# Mutating a nanobody against a sulfur carrier protein

The surface this nanobody covered ran from a strand and its adjoining loop, each bearing an acidic residue, across a helical face rich in alanine. It belonged to the molybdopterin synthase sulfur carrier subunit of an unclassified Candidatus Rokubacteria organism.

Target: MPEIRLRLMGPLGRLAGERETRLRVDEGATVRDVLTLLAARYGPEFAAAIFRAPGEVHTHLRAFLDEQDAELGDPIAREGRTPAAVAVLIVPGFEGGSR

Starting nanobody: EVQLLESGGGEVQPGGSLRLSCAASGFTLSDYPTSWYRQAPGKQREWVSTILPNGHTFYAESVKGRFTISRDNAKNTLYLQMSSLRAEDTAVYYCATLNPGGGPGLGDEFGIYWGQGTLVTVKP

Modelled complex:
Amino acid sequence: MPEIRLRLMGPLGRLAGERETRLRVDEGATVRDVLTLLAARYGPEFAAAIFRAPGEVHTHLRAFLDEQDAELGDPIAREGRTPAAVAVLIVPGFEGGSR
Amino acid sequence: EVQLLESGGGEVQPGGSLRLSCAASGFTLSDYPTSWYRQAPGKQREWVSTILPNGHTFYAESVKGRFTISRDNAKNTLYLQMSSLRAEDTAVYYCATLNPGGGPGLGDEFGIYWGQGTLVTVKP
């Protein structure tokens, strides 16, 4: 059962009141699952920074598994590896609507 | 009306076990992240555990391996099975859910509903 170090960068750290926390995650847990947990843990202002609506993550939110960009559906444990660190941040000024 | 009602608290010896319940009404519990928190005397409320709609569970470092969160969707009830209890587990335990229906009177888009709490005392 993997334990991860979760880093909350930029305004997310301010909203959470801490910049790092540790979590035990179930096997098969995804990036989206971790984001959903964080919203539940840190309250509605933090939740609004991650989700634009229940279940819908902002397009400017990024997650990294050991410094590699990750998709919301990606499992935390990739190829049998648990990352040492997971980082979540908001990318300011990013335009996602080019399509 | 959204309501959360905790029960199952009481006094227990060190090393003992208790099962807490949180009966939910006014919304479907399994549609939202639902959590246990606790507040010891003189301390800030701390997160204990969360179960997600998809069934994945998460635990604070201080309780991992000793506490198990679960739910019974047919009874619309959240549980916390506590074992190997220690004096530092003494606290009022609360269940909570984030934005279960977006209903009026809750802080519009992302409110937190709290239960009333149930006291767990682990004797010294």

Nothing was measured in a lab; all structures and effects on binding were computed. Each round mutated the parent, meaning the best design so far. Numbering is sequential along each chain, and CDR1 to CDR3 are the nanobody's binding loops.

## Round 1: S to T at position 35, N to Y at 54, F to M at 58

The binder's S35 grazed target A40, its N54 hydrogen-bonded to target D33, and its F58 rested against target V25, D33 and L37. Replacing all three was predicted to impair binding. No reliable pose emerged, so the cause stayed unclear.

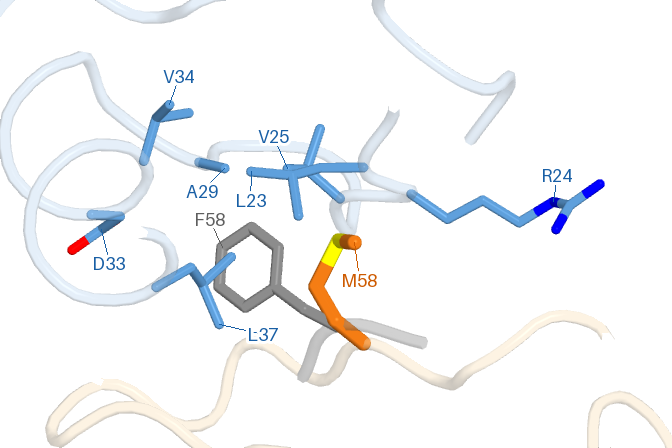
F to M at position 58, with the old side chain gray, the new one orange, and target residues including V25, D33 and L37 blue. Each close-up shows one of several predicted models, with close polar atoms joined by dashes; only those that persist from model to model count as bonds in the text.

## Round 2: G to N at position 55, L to S at 98

In CDR2, G55 brushed target D26, while L98 in CDR3 covered target A39 and A40. This pair was also predicted to impair binding. The variant could not be placed confidently, though a small, polar serine may cover alanines poorly.

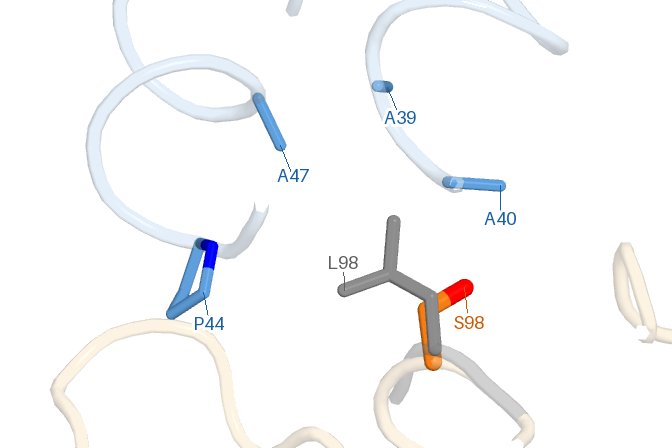
L to S at position 98, overlaid on the parent's pose near target A39 and A40.

## Round 3: H to I at position 56

The binder's H56 lay against G28 and A29 in the target's loop. On this parent, isoleucine was predicted to impair binding. Without a dependable pose, contacts offered no explanation, and the starting design stayed.

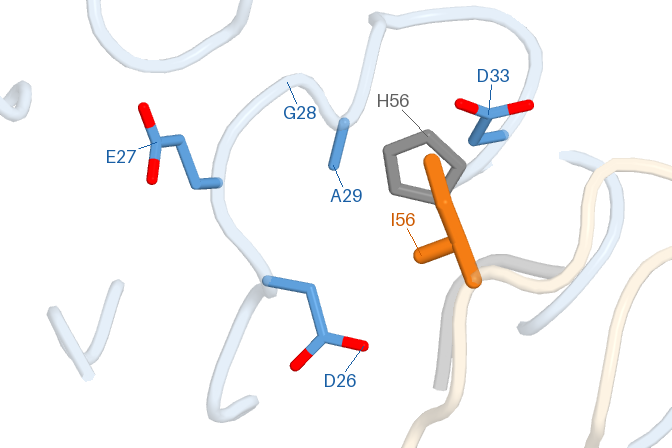
H to I at position 56, beside target G28 and A29.

## Round 4: F to G at position 58

This mutation removed the ring that touched target V25, D33 and L37. It was predicted to improve binding greatly, and the variant became the parent.

Glycine only skimmed target R24 and L37. However, binder T50 gained contact with target A40, and target L37 exchanged binder W47 for L52. The ring had probably kept CDR2 from settling against the target.

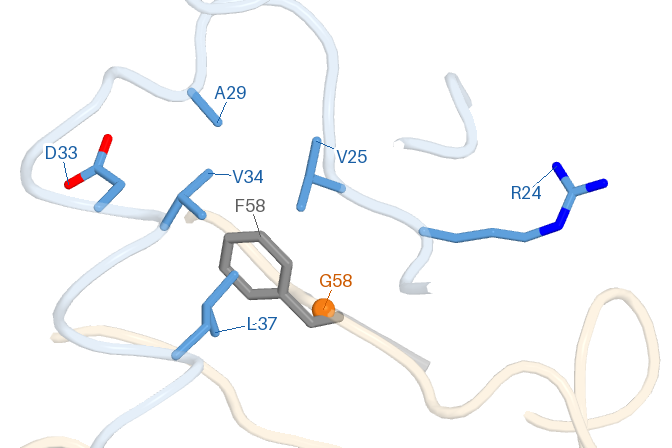
F to G at position 58, near target V25, D33 and L37.

## Round 5: T to D at position 57, F to R at 110

Binder T57 hydrogen-bonded to target D26 through both backbone and side chain, and binder F110 lay on target P44, A47, A48 and F51. The charged replacements were predicted to impair binding.

Although binder H56 gained a hydrogen bond to the target's G28 backbone, the new aspartate sat near the equally negative target D26, and the arginine found no lasting contact. Either could have contributed.

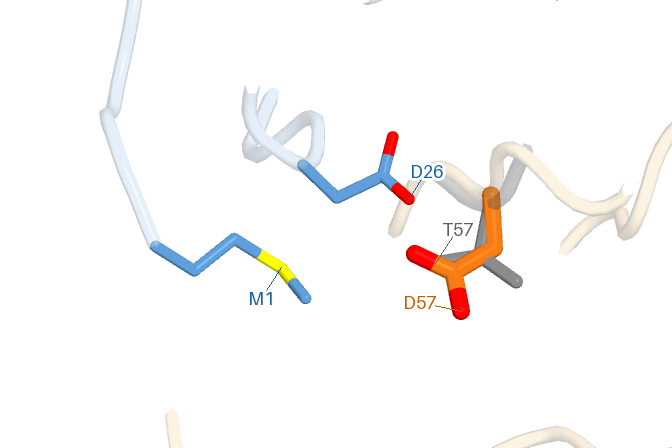
T to D at position 57, with target M1 and D26.

## Round 6: H to P at position 56, L to D at 106, G to P at 107

Binder H56 touched target D26, G28 and A29. In CDR3, L106 had no stable partner and G107 grazed target P54. Together, the mutations were predicted to impair binding severely.

Binder P56 met target D33 instead, and neither new CDR3 residue engaged, although binder N99 and F110 reached target P54. The rigid prolines may have strained their loops.

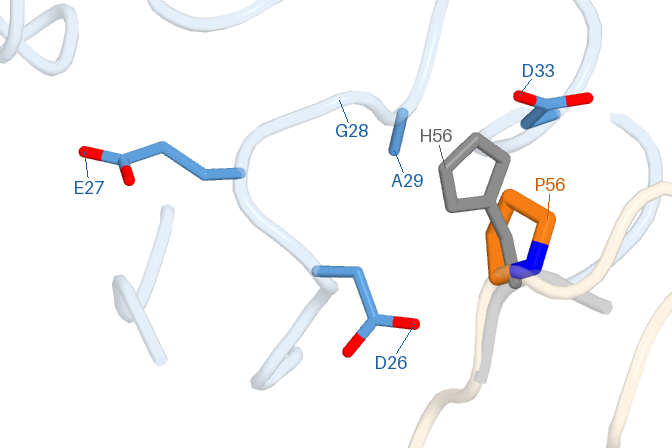
H to P at position 56, near target G28, A29 and D33.

## Round 7: T to Y at position 57, G to R at 58

The parent's T57 held target D26 by hydrogen bonds, while its G58 lay lightly against target R24 and L37. Predicted binding suffered badly, and no trustworthy pose remained. The larger side chains plausibly crowded CDR2 away from the target's strand.

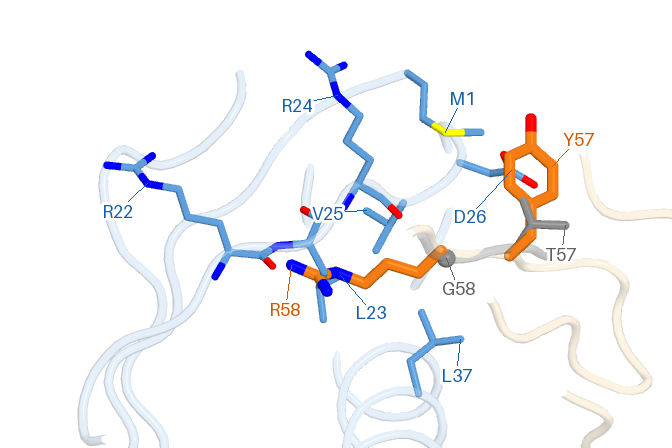
T to Y at position 57 and G to R at 58, overlaid on the parent's pose near target R24, D26 and L37.

## Round 8: N to Y at position 54, T to M at 57, G to W at 58

The same two positions changed again, along with binder N54, the hydrogen-bond partner of target D33. The combination was predicted to impair binding sharply. Its pose was uncertain, but renewed bulk at position 58 and lost polar contacts were reasonable suspects.

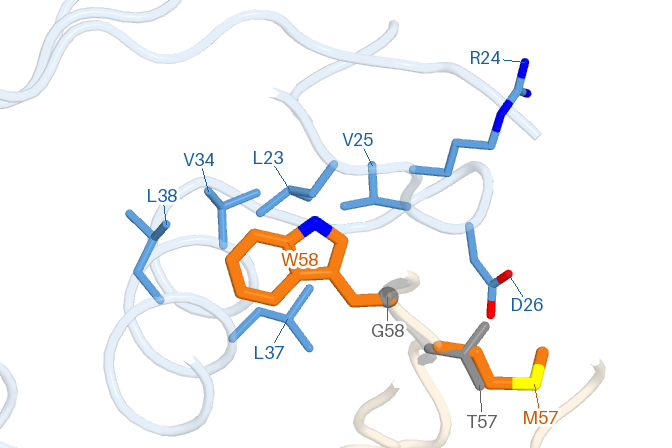
G to W at position 58 and T to M at 57, overlaid on the parent's pose near target V25, D26 and L37.

## Round 9: T to W at position 50

Binder T50 sat against L37 and A40 on the target's helix. Tryptophan alone was predicted to impair binding heavily. No convincing pose was found, probably because a space suited to threonine could not hold the double ring.

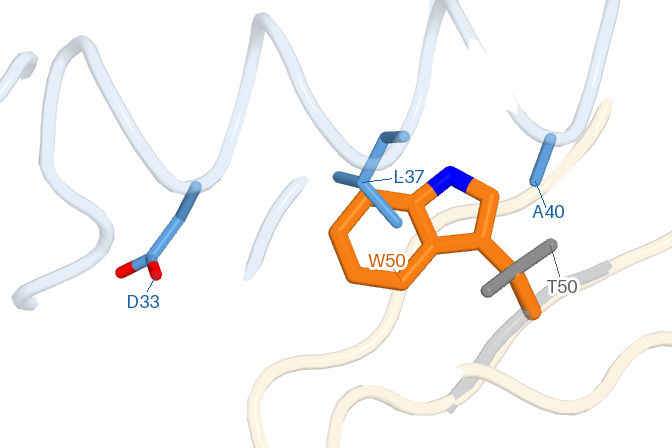
T to W at position 50, overlaid on the parent's pose near target D33, L37 and A40.

## Round 10: F to Y at position 110

This mutation added a hydroxyl to the ring covering target P44, A47, A48 and F51. Predicted binding was essentially unchanged, and the parent was kept. Tyrosine retained only target P44 and A48, suggesting that the ring's exact seating mattered little.

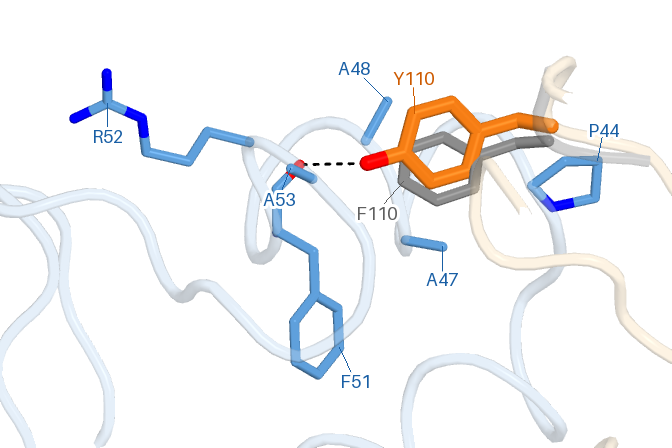
F to Y at position 110, with target P44, A47, A48 and F51.

## Round 11: Y to P at position 59, P to F at 104, D to W at 108

Binder Y59 touched target M1 and shared a backbone hydrogen bond with target R24. In CDR3, P104 had no regular contact and D108 brushed target P54. The trio was predicted to impair binding.

Proline kept the M1 contact, but the bonds joining the binder's backbone to that of target R24 and D26 vanished. Binder F104 stayed unengaged, while W108 reached target A48 and binder F110 lost target A47 and A48. Proline, which lacks a backbone NH, may have disrupted the pairing between chains.

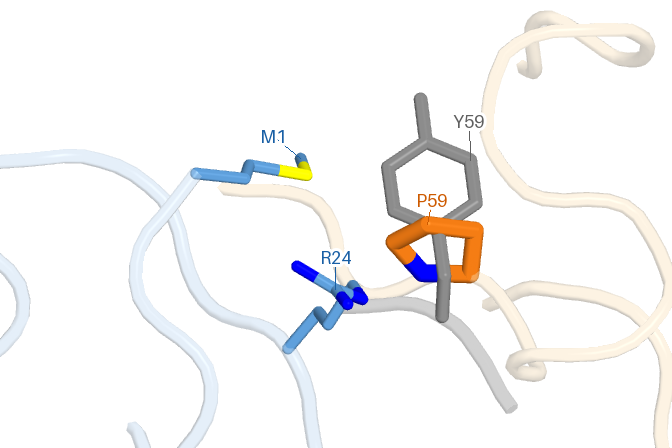
Y to P at position 59, with target M1 and R24.

## Round 12: L to T at position 52

The binder's L52 lay across target D33, T36 and L37. Threonine left predicted binding about level and was not adopted. It preserved those contacts and hydrogen-bonded to target D33, but binder N54 lost its own bond there, perhaps an even trade.

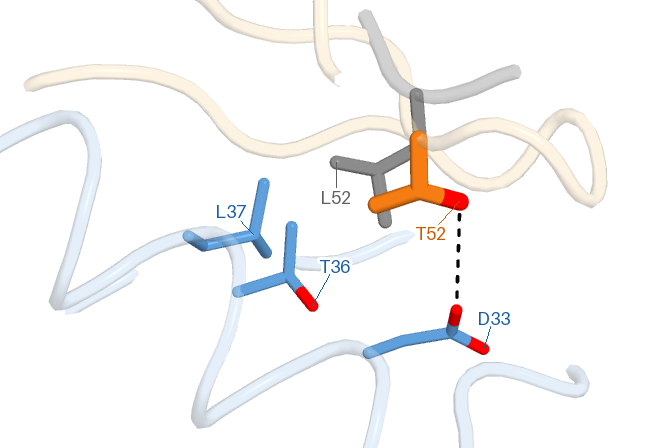
L to T at position 52, with target D33, T36 and L37.

## Round 13: N to R at position 54, G to R at 55, F to I at 110

In the parent, N54 bonded to target D33, G55 skimmed target D26, and F110 covered the patch around target A47. These mutations were predicted to impair binding by a wide margin.

Binder R54 formed a salt bridge with target D33, R55 hardly engaged target D26, and I110 touched target A47, A48 and F51. Binder T57 lost its backbone pairing with target D26, which may have outweighed the charge attraction.

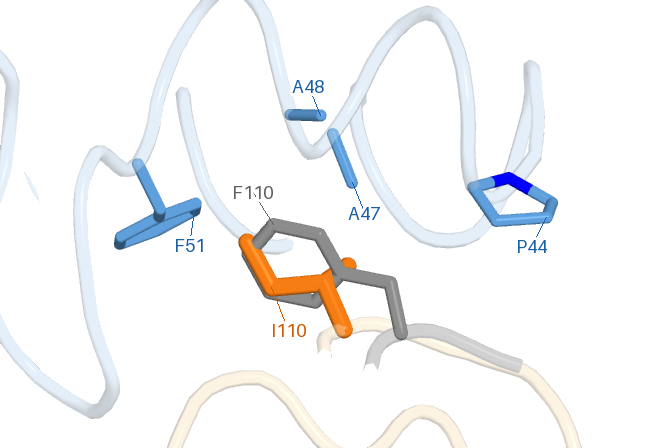
F to I at position 110, with target P44, A47, A48 and F51.

## Round 14: H to I at position 56, I to M at 112

Binder H56 rested on target D26, G28 and A29, and binder I112 on target P44. The pair was predicted to improve binding and was carried forward.

Isoleucine contacted target A29 and D33, while methionine stayed on target P44 and binder F110 left it. The same isoleucine had fared worse in round 3, so either glycine at 58 had changed its surroundings or the methionine supplied the gain. No variant separated these possibilities.

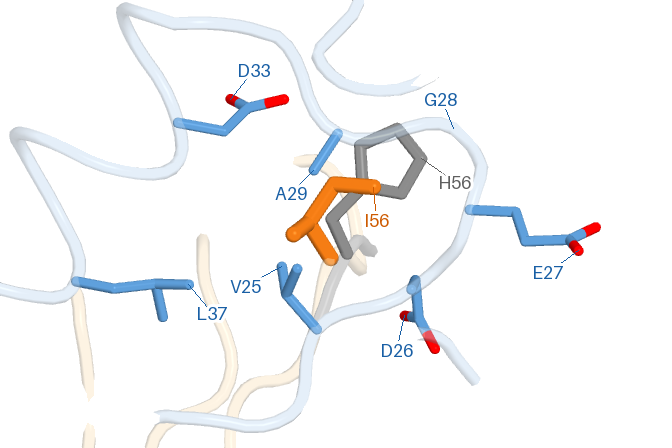
H to I at position 56, near target D26, A29 and D33.

## Round 15: L to I at position 98, F to Y at 110

The new parent's L98 spanned target A39, A40, P44 and A47, and its F110 touched target A47 and A48. The mutations made no appreciable difference to predicted binding and were dropped.

Isoleucine met target A40 and G43, tyrosine had no persistent contact, and binder Y37 lost its bond to the target's R41 backbone. The contacts did not explain why these losses were tolerated.

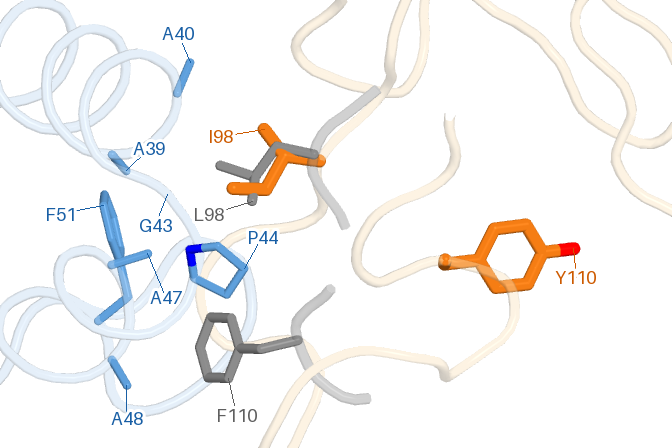
L to I at position 98 and F to Y at 110, near target A40, G43, P44 and A48.

## Round 16: Y to L at position 59, P to M at 100, F to N at 110

Binder Y59 touched target M1 and paired with the backbone of target R24. In CDR3, P100 grazed target P54 and F110 lay on target A47 and A48. This set was predicted to improve binding and was kept.

Leucine preserved both of tyrosine's interactions, and binder E61 gained a salt bridge with target R24. Methionine reached across target A47, F51 and P54, while asparagine merely brushed target P44 and A48. Methionine may have taken over the nonpolar patch, though it was never tested alone.

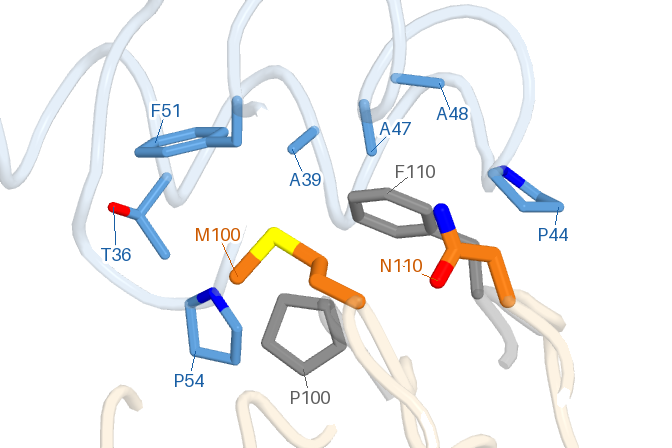
P to M at position 100 and F to N at 110, near target A47, A48, F51 and P54.

## What this target wants from a binder

The best design came from round 16 and was predicted to bind far better than the start. It carried the new residues I56, G58, L59, M100, N110 and M112.

Final nanobody: EVQLLESGGGEVQPGGSLRLSCAASGFTLSDYPTSWYRQAPGKQREWVSTILPNGITGLAESVKGRFTISRDNAKNTLYLQMSSLRAEDTAVYYCATLNMGGGPGLGDENGMYWGQGTLVTVKP

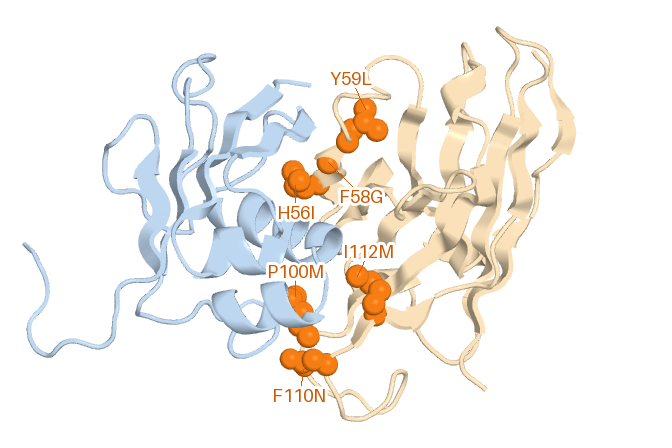
The final complex, with the target pale blue, the binder pale orange, and side chains that differ from the start as orange spheres.

The predictions favored a close-fitting CDR2, with binder T57 and L59 pairing backbone to backbone with target D26 and R24. Glycine between them was the only gain traced to a single mutation. Against the target's helix, the binder kept a compact T50, accepted leucine or threonine at 52, and offered a polar N54 to target D33. Its framework residues Y37 and W47 met target R41 but were never varied.

In CDR3, the favored design laid aliphatic L98 and flexible, nonpolar M100 over the target's alanine and proline surface, and with these it needed no ring at 110.

The predictions argued against bulk at binder positions 50 and 58. Less certainly, since these mutations came in groups, they also disfavored an acid facing target D26, prolines at 56 or 59, and arginines at 54 and 55. Overall, they favored preserving the backbone pairing, leaving it room, and covering the nonpolar patch.